# Changing a nanobody against a bacterial ABM enzyme

The starting design is a 120-residue nanobody that lies against a strand and the neighbouring helices of its target, a bacterial enzyme of the antibiotic biosynthesis monooxygenase (ABM) superfamily. All structures and binding outcomes here come from computation, and none has been measured.

Target sequence: MAVIYEVSLSVDRAIEAEYRAWLDEHIRAMRALPGFTSAVLYDVLDPPPPAGQFAICVRYRVLDQAALETYLREHAPRMRAEGERRFAGRFRASRRVLRSIAAH

Starting nanobody: QVQLQESGGGLVQPGGSLRLSCAASGSNARILDAGWYRQAPGKQREQVATIYSSGSTEYADSVKGRFTISRDNAKNTVYLQMNSLKPEDTAVYYCNAFLQLSKYTWEDSWGQGTQVTVSS

Residues are numbered sequentially along each chain, not by an antibody scheme. The binder's CDR3 runs alongside the target strand, with Tyr104, Trp106 and Asp108 making backbone hydrogen bonds to the target's Val97, Arg95 and Ala93. Between them, Phe98 lies against the target's Arg80 and Arg95.

On the helices, the binder's Asp33 and Glu58 form salt bridges with Arg80 and Arg85, and its Tyr52 rests on Pro77. Framework residues Tyr37, Arg45 and Trp110 cover the target loop at Ala88 and Gly89. Each mutant is made from, and compared with, the best design so far, called the baseline.

## N96I/Y104T

N96I/Y104T reduces predicted binding, and the mutant cannot be placed reliably on the target. In the baseline, the binder's Asn96 only grazes Arg80 and Glu84, whereas Tyr104 hydrogen-bonds to Gln65 and lies against Val97. Threonine is probably too short to do the same, though the isoleucine may share the blame.

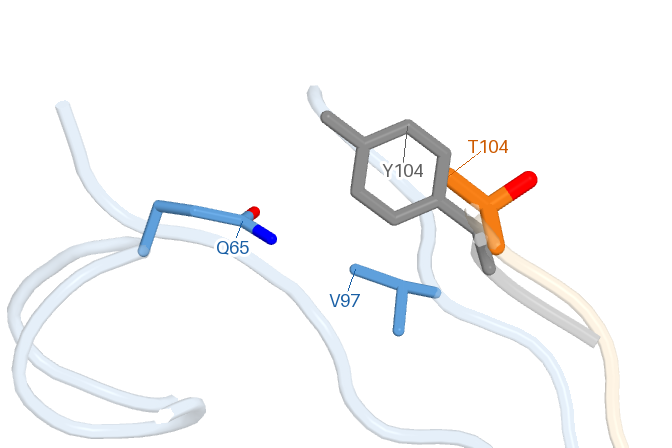
Y104T near the target's Gln65 and Val97, with the old side chain gray, the new one orange and target residues blue. Dashes in these pictures mark polar contacts in a single prediction; the text counts only contacts that most of the models share.

## T105Y

With T105Y, predicted affinity increases. The small CDR3 threonine hardly reaches the target's Arg95, but tyrosine spreads over Ser94, Arg95 and Arg96. A flat ring suits the long arginine side chains, which may explain the gain. The binder's Tyr104 also picks up a hydrogen bond to Glu69, while Trp106 loses contact with Tyr5. This mutant becomes the baseline.

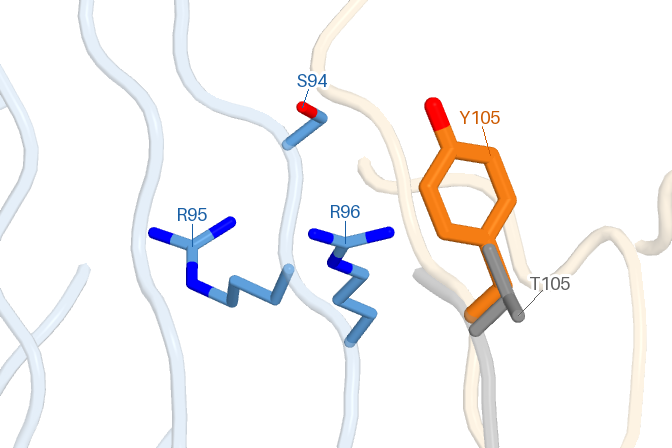
T105Y beside the target's Ser94, Arg95 and Arg96.

## Y105T/E107V

Y105T/E107V leaves predicted binding essentially unchanged. Restoring threonine gives up the ring's contacts along the strand, and the binder's Tyr104 loses its bond to Glu69. Meanwhile Val107 settles against the target's Ser94, which glutamate only brushed. The valine may offset the missing tyrosine, but the baseline stays.

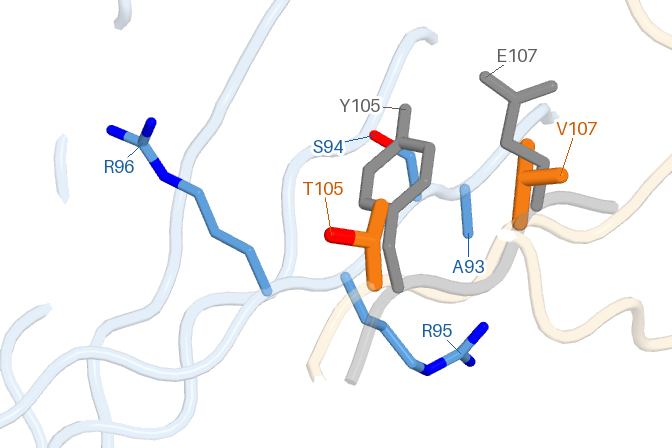
Y105T/E107V along target residues Ala93 to Arg96.

## W106Y

W106Y brings a large predicted loss, with no dependable bound arrangement. The binder's Trp106 covers the target's Leu72, Arg95 and Val97, bridging helix and strand while its backbone pairs with Arg95. Tyrosine is smaller and more polar, and probably cannot fill this largely hydrophobic patch.

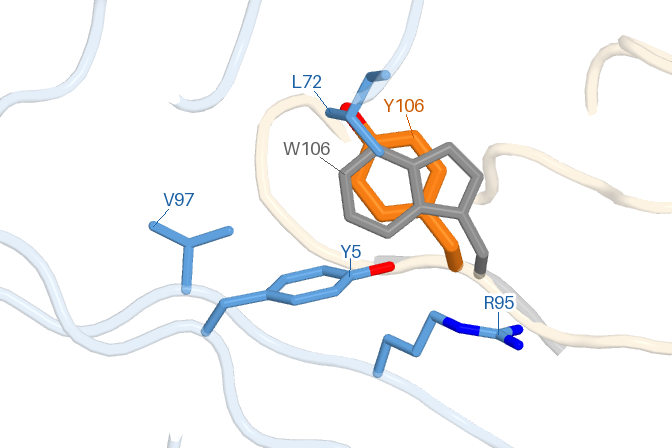
W106Y among the target's Tyr5, Leu72, Arg95 and Val97.

## L32N/E107V

Predicted affinity decreases with L32N/E107V. In CDR1, Leu32 has no consistent target contact, and asparagine only skims Arg80. Val107 again meets the target's Ser94, but the binder's Tyr105 now loses Ser94 and Arg96. Positions 105 and 107 lie on the same side of an extended chain and may compete for room, although the asparagine could also be responsible.

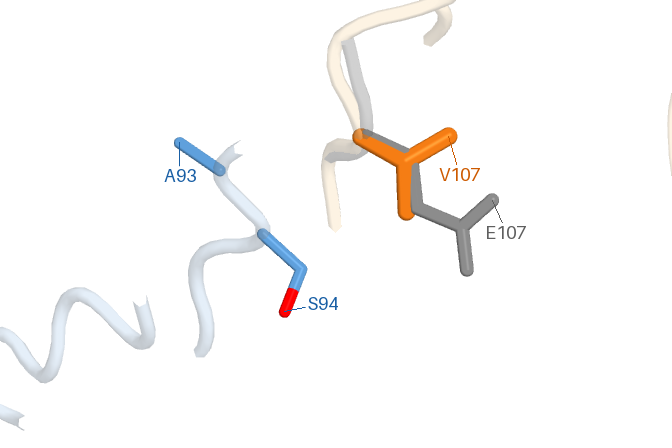
E107V next to the target's Ala93 and Ser94.

## F98Y

F98Y gives a large predicted gain. The CDR3 ring still lies against the target's Arg80 and Arg95, and the tyrosine now hydrogen-bonds to Arg95 as well. An aromatic face with a polar tip appears well matched to these arginines.

The surroundings adjust too. The binder's Tyr37 gains a hydrogen bond to Glu84, and its Asp108 no longer sits close to that like charge. The mutant is carried forward as the baseline.

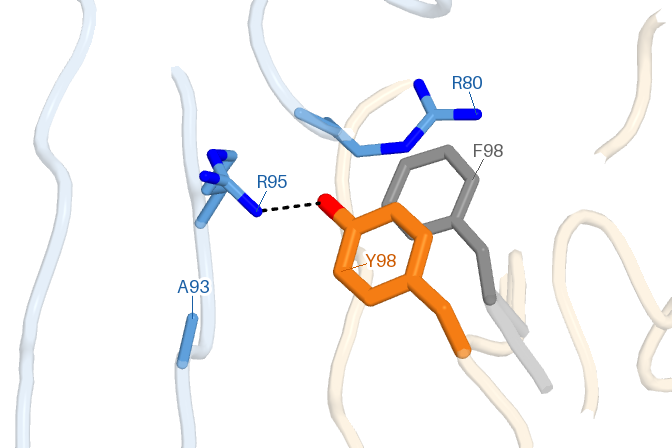
F98Y with the target's Arg80, Ala93 and Arg95.

## Y98L

Predicted binding is reduced by Y98L. Leucine keeps contact with the target's Arg80 but neither lies against Arg95 nor hydrogen-bonds to it. The binder's Asp108 forms a salt bridge with Arg95, yet also returns to the neighbourhood of Glu84. Hydrophobic bulk alone seems a poor substitute for tyrosine, which stays.

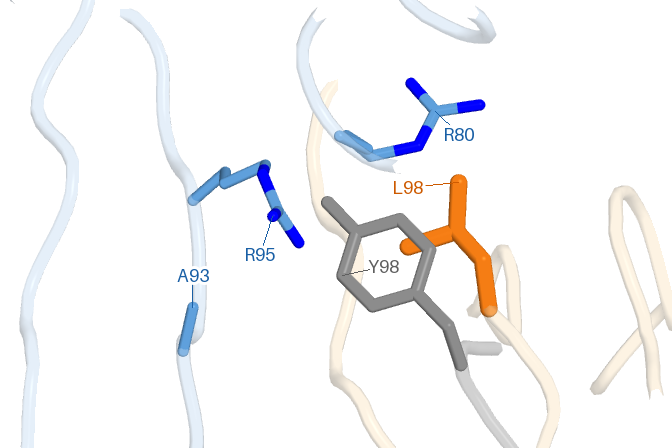
Y98L with the target's Arg80, Ala93 and Arg95.

## D108M

D108M results in a predicted loss. The binder's Asp108 touches Arg92 and holds the backbone of Ala93 through both its main chain and its side chain. Methionine keeps the main-chain pairing and reaches further, to Glu84 and Phe91, but gives up the side-chain bond to Ala93. The binder's Tyr37 also loses its bond to Glu84. The wider contact apparently does not repay these polar interactions.

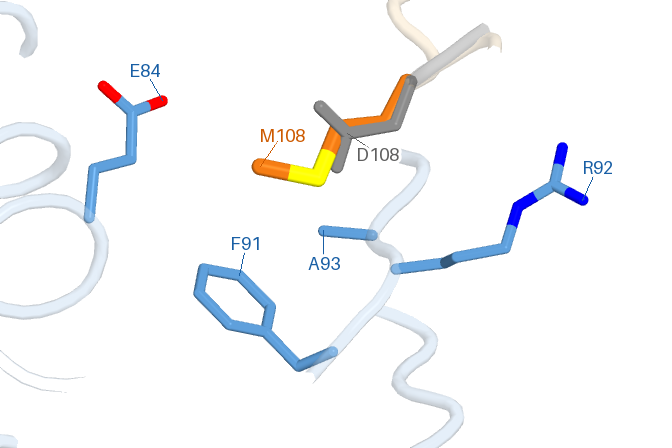
D108M among the target's Glu84, Phe91, Arg92 and Ala93.

## E107F

E107F sharply reduces predicted binding and leaves the binder's position uncertain. The baseline's Glu107 rests on the target's Ser94, between binder residues that pair with the strand. A rigid, bulky ring might disturb that pairing or crowd Tyr105, but there are no reliable contacts to show it.

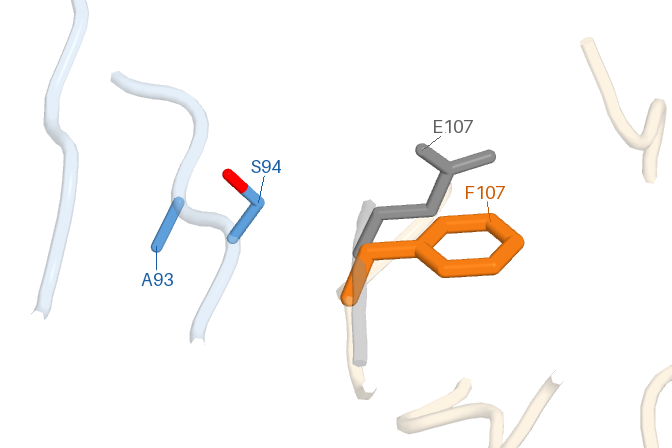
E107F next to the target's Ala93 and Ser94.

## Y105W/E107F

For Y105W/E107F the predicted loss is large, again without a trustworthy complex. The changes replace binder residues that lie on Arg95 and Arg96, and on Ser94, respectively. Because E107F does comparable damage alone, this mutant says little about tryptophan, except that it does not rescue the phenylalanine.

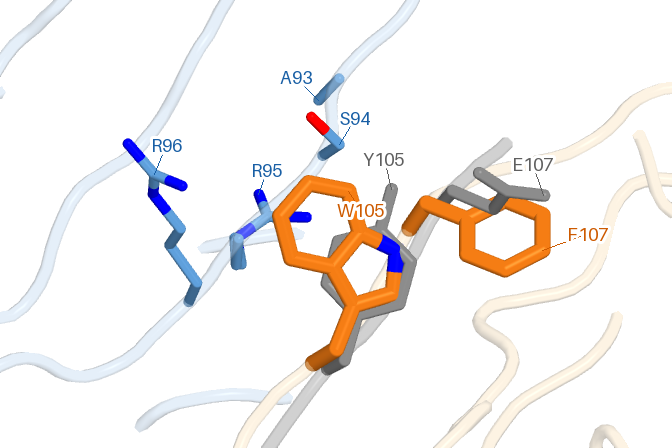
Y105W/E107F along target residues Ala93 to Arg96.

## N96T/E107K

N96T/E107K improves predicted binding. The binder's Asn96 had a faint contact with Glu84, and threonine has no regular partner. Lys107 rests on the target's Ser94 just as glutamate did, while the binder's Tyr105 loosens from Arg95.

These contacts do not explain the gain, and neither change can be credited alone. Even so, the result shows that a positive charge can be accommodated beside this arginine-rich strand. Both changes enter the baseline.

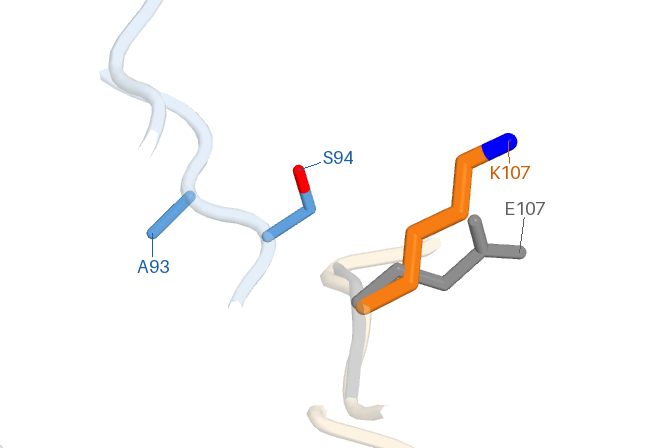
E107K next to the target's Ala93 and Ser94.

## E58D

Predicted affinity is about the same with E58D. The shorter CDR2 acid keeps the salt bridge to the target's Arg85, although it no longer lies along that side chain. The charge pairing seems to matter more than the length. The baseline keeps glutamate.

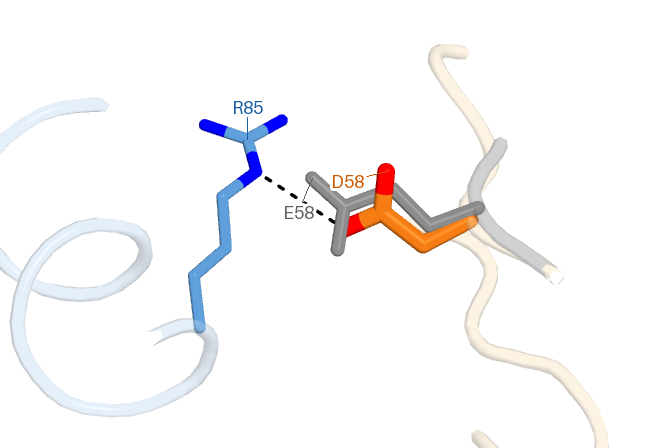
E58D facing the target's Arg85.

## L32Y

L32Y causes a steep decrease in predicted affinity. Tyrosine makes fuller contact with the target's Arg80 than leucine's glancing touch. Elsewhere, however, the binder's Tyr37 loses its hydrogen bond to Glu84 and Trp106 loses Val97. The new ring may shift the binder enough to weaken more valuable contacts.

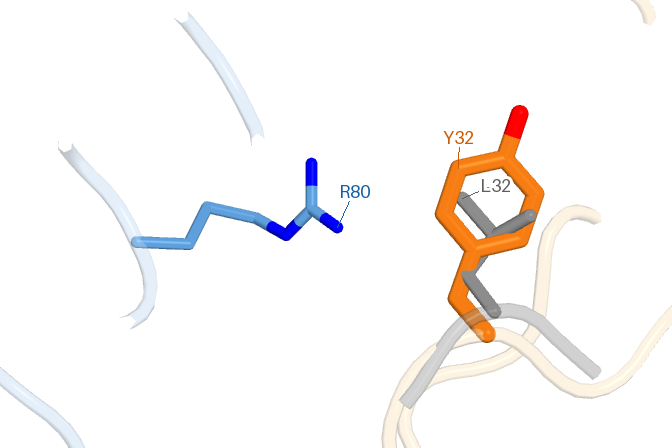
L32Y beside the target's Arg80.

## Y98F

With Y98F, predicted binding is greatly reduced. Phenylalanine still lies against the target's Arg80 and Arg95, but the hydrogen bond to Arg95 disappears, and the binder's Tyr52 slips off Glu84. This reversal removes only the hydroxyl, so it supports that group's importance in a second background. The contacts do not explain why the drop exceeds leucine's, which came on an earlier baseline.

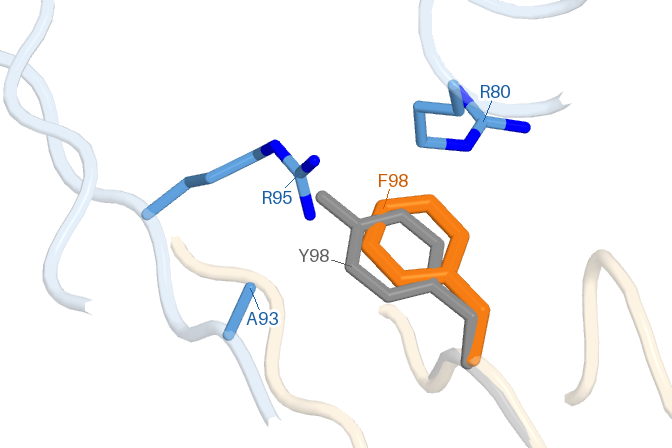
Y98F with the target's Arg80, Ala93 and Arg95.

## K103L/D108Q

K103L/D108Q produces a large predicted loss, and no convincing binding mode emerges. The binder's Lys103 is only in marginal contact with Glu69, though its charge may still help there. Glutamine at 108 is longer than aspartate and neutral, so it may not reproduce the bond to the Ala93 backbone. That would fit the methionine result, but the two changes cannot be separated.

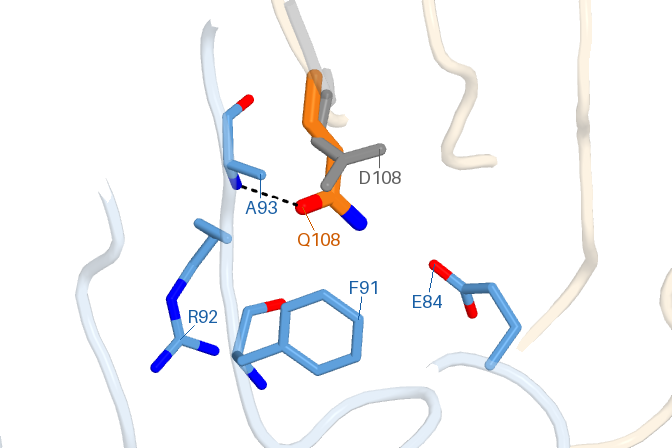
D108Q among the target's Glu84, Phe91, Arg92 and Ala93.

## Y104F/Y105K

Predicted affinity decreases markedly with Y104F/Y105K, and the mutant's placement is unreliable. In the baseline, the binder's Tyr104 hydrogen-bonds to Gln65 and Glu69 and also contacts Leu72 and Val97. Phenylalanine lacks the hydroxyl for such bonds. Lysine at 105 puts a positive charge near the target's Arg95 and Arg96, which tyrosine by now only brushes. Either change could be costly.

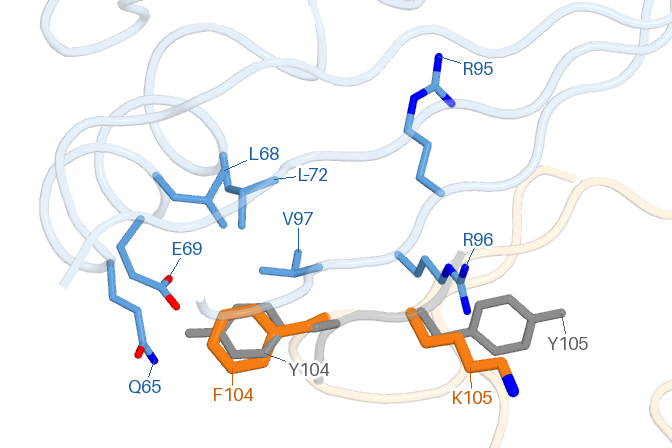
Y104F/Y105K laid onto the earlier design's pose, with the target's Gln65, Leu68, Glu69, Leu72, Arg95, Arg96 and Val97.

## Y52R/Y105T

Y52R/Y105T leads to a predicted loss. In CDR2, Tyr52 lies across the target's Ala81, Glu84 and Arg85, while arginine finds no lasting contact. The binder's Glu58 loses its salt bridge to Arg85, and Tyr37 its bond to Glu84. Position 105 touches the strand lightly with either residue. The damage therefore points toward Arg52, perhaps repelled by Arg85, though it is not tested alone.

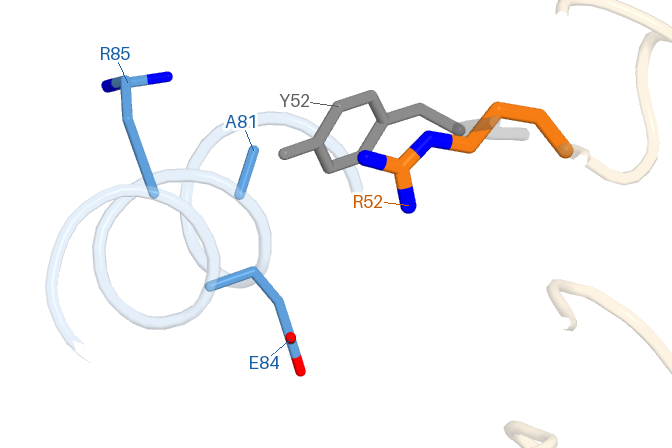
Y52R over the target's Ala81, Glu84 and Arg85.

## Y98D

Y98D strongly reduces predicted binding, leaving no well-defined complex. An acid might seem a natural partner for the target's Arg80 and Arg95. But aspartate is short and has no ring, so it probably cannot replace tyrosine's broad contact or its reach to Arg95.

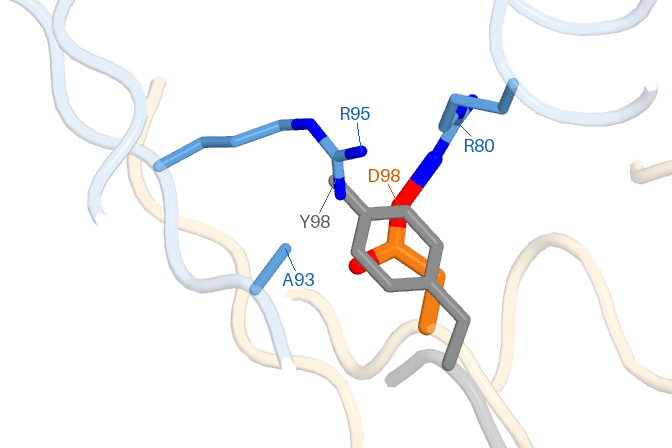
Y98D with the target's Arg80, Ala93 and Arg95.

## S54D

S54D leaves predicted binding effectively unchanged. Neither serine nor aspartate at this CDR2 position makes a sustained contact with the target, so the added charge presumably has nothing to act on. The baseline keeps serine.

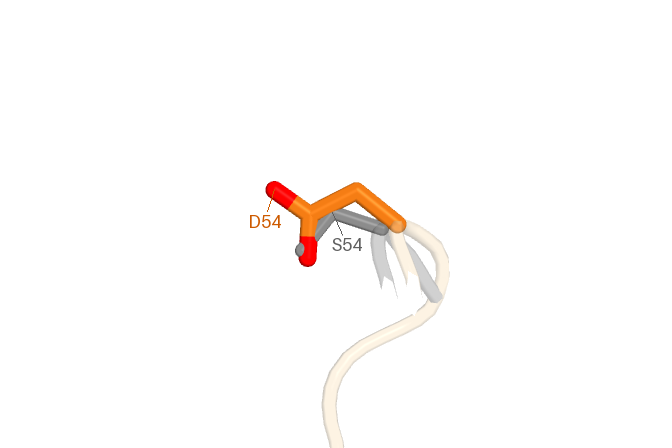
S54D, with no target residue close enough to be drawn.

## The final design

The best design is the baseline reached with N96T/E107K, and it differs from the start by N96T/F98Y/T105Y/E107K. Its predicted binding is greatly improved over the starting design, and its interface is modelled with confidence.

Final nanobody: QVQLQESGGGLVQPGGSLRLSCAASGSNARILDAGWYRQAPGKQREQVATIYSSGSTEYADSVKGRFTISRDNAKNTVYLQMNSLKPEDTAVYYCTAYLQLSKYYWKDSWGQGTQVTVSS

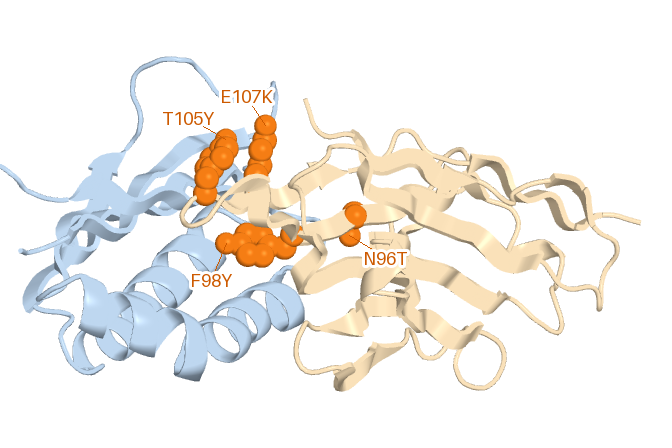
The whole final complex, with the target pale blue, the binder pale orange and the side chains that differ from the start as orange spheres.

## What this target wants from a binder

The predictions favor a CDR3 that pairs with the target strand at Ala93 and Arg95, with specific side chains holding it there. The clearest preferences are tyrosine at binder position 98, offering a ring to Arg80 and Arg95 and a hydrogen bond to Arg95, and tryptophan at 106, covering Leu72 and Val97. Aspartate is favored at 108 for its apparent fit to the Ala93 backbone. Tyr104, bonded to Gln65 and Glu69, also looks worth keeping, although it is only ever changed alongside another residue.

Around the helix and loop, the favored designs keep Asp33 paired with the target's Arg80, an acid of either length at 58 for Arg85, Tyr52 across the helix, Tyr37 bonded to Glu84, and Trp110 on Gly89 and Arg92. Of these, only 58 is varied alone.

Positions 105 and 107 appear more adaptable. Tyrosine at 105 brings a predicted gain when introduced, though its contacts later fade, and lysine at 107 is favored in company with Thr96.

The predictions argue against phenylalanine at 107, tyrosine at 32 or 106, and any of the tested replacements for Tyr98. They also disfavor added contact that comes at the expense of the existing hydrogen bonds to the strand and to Glu84.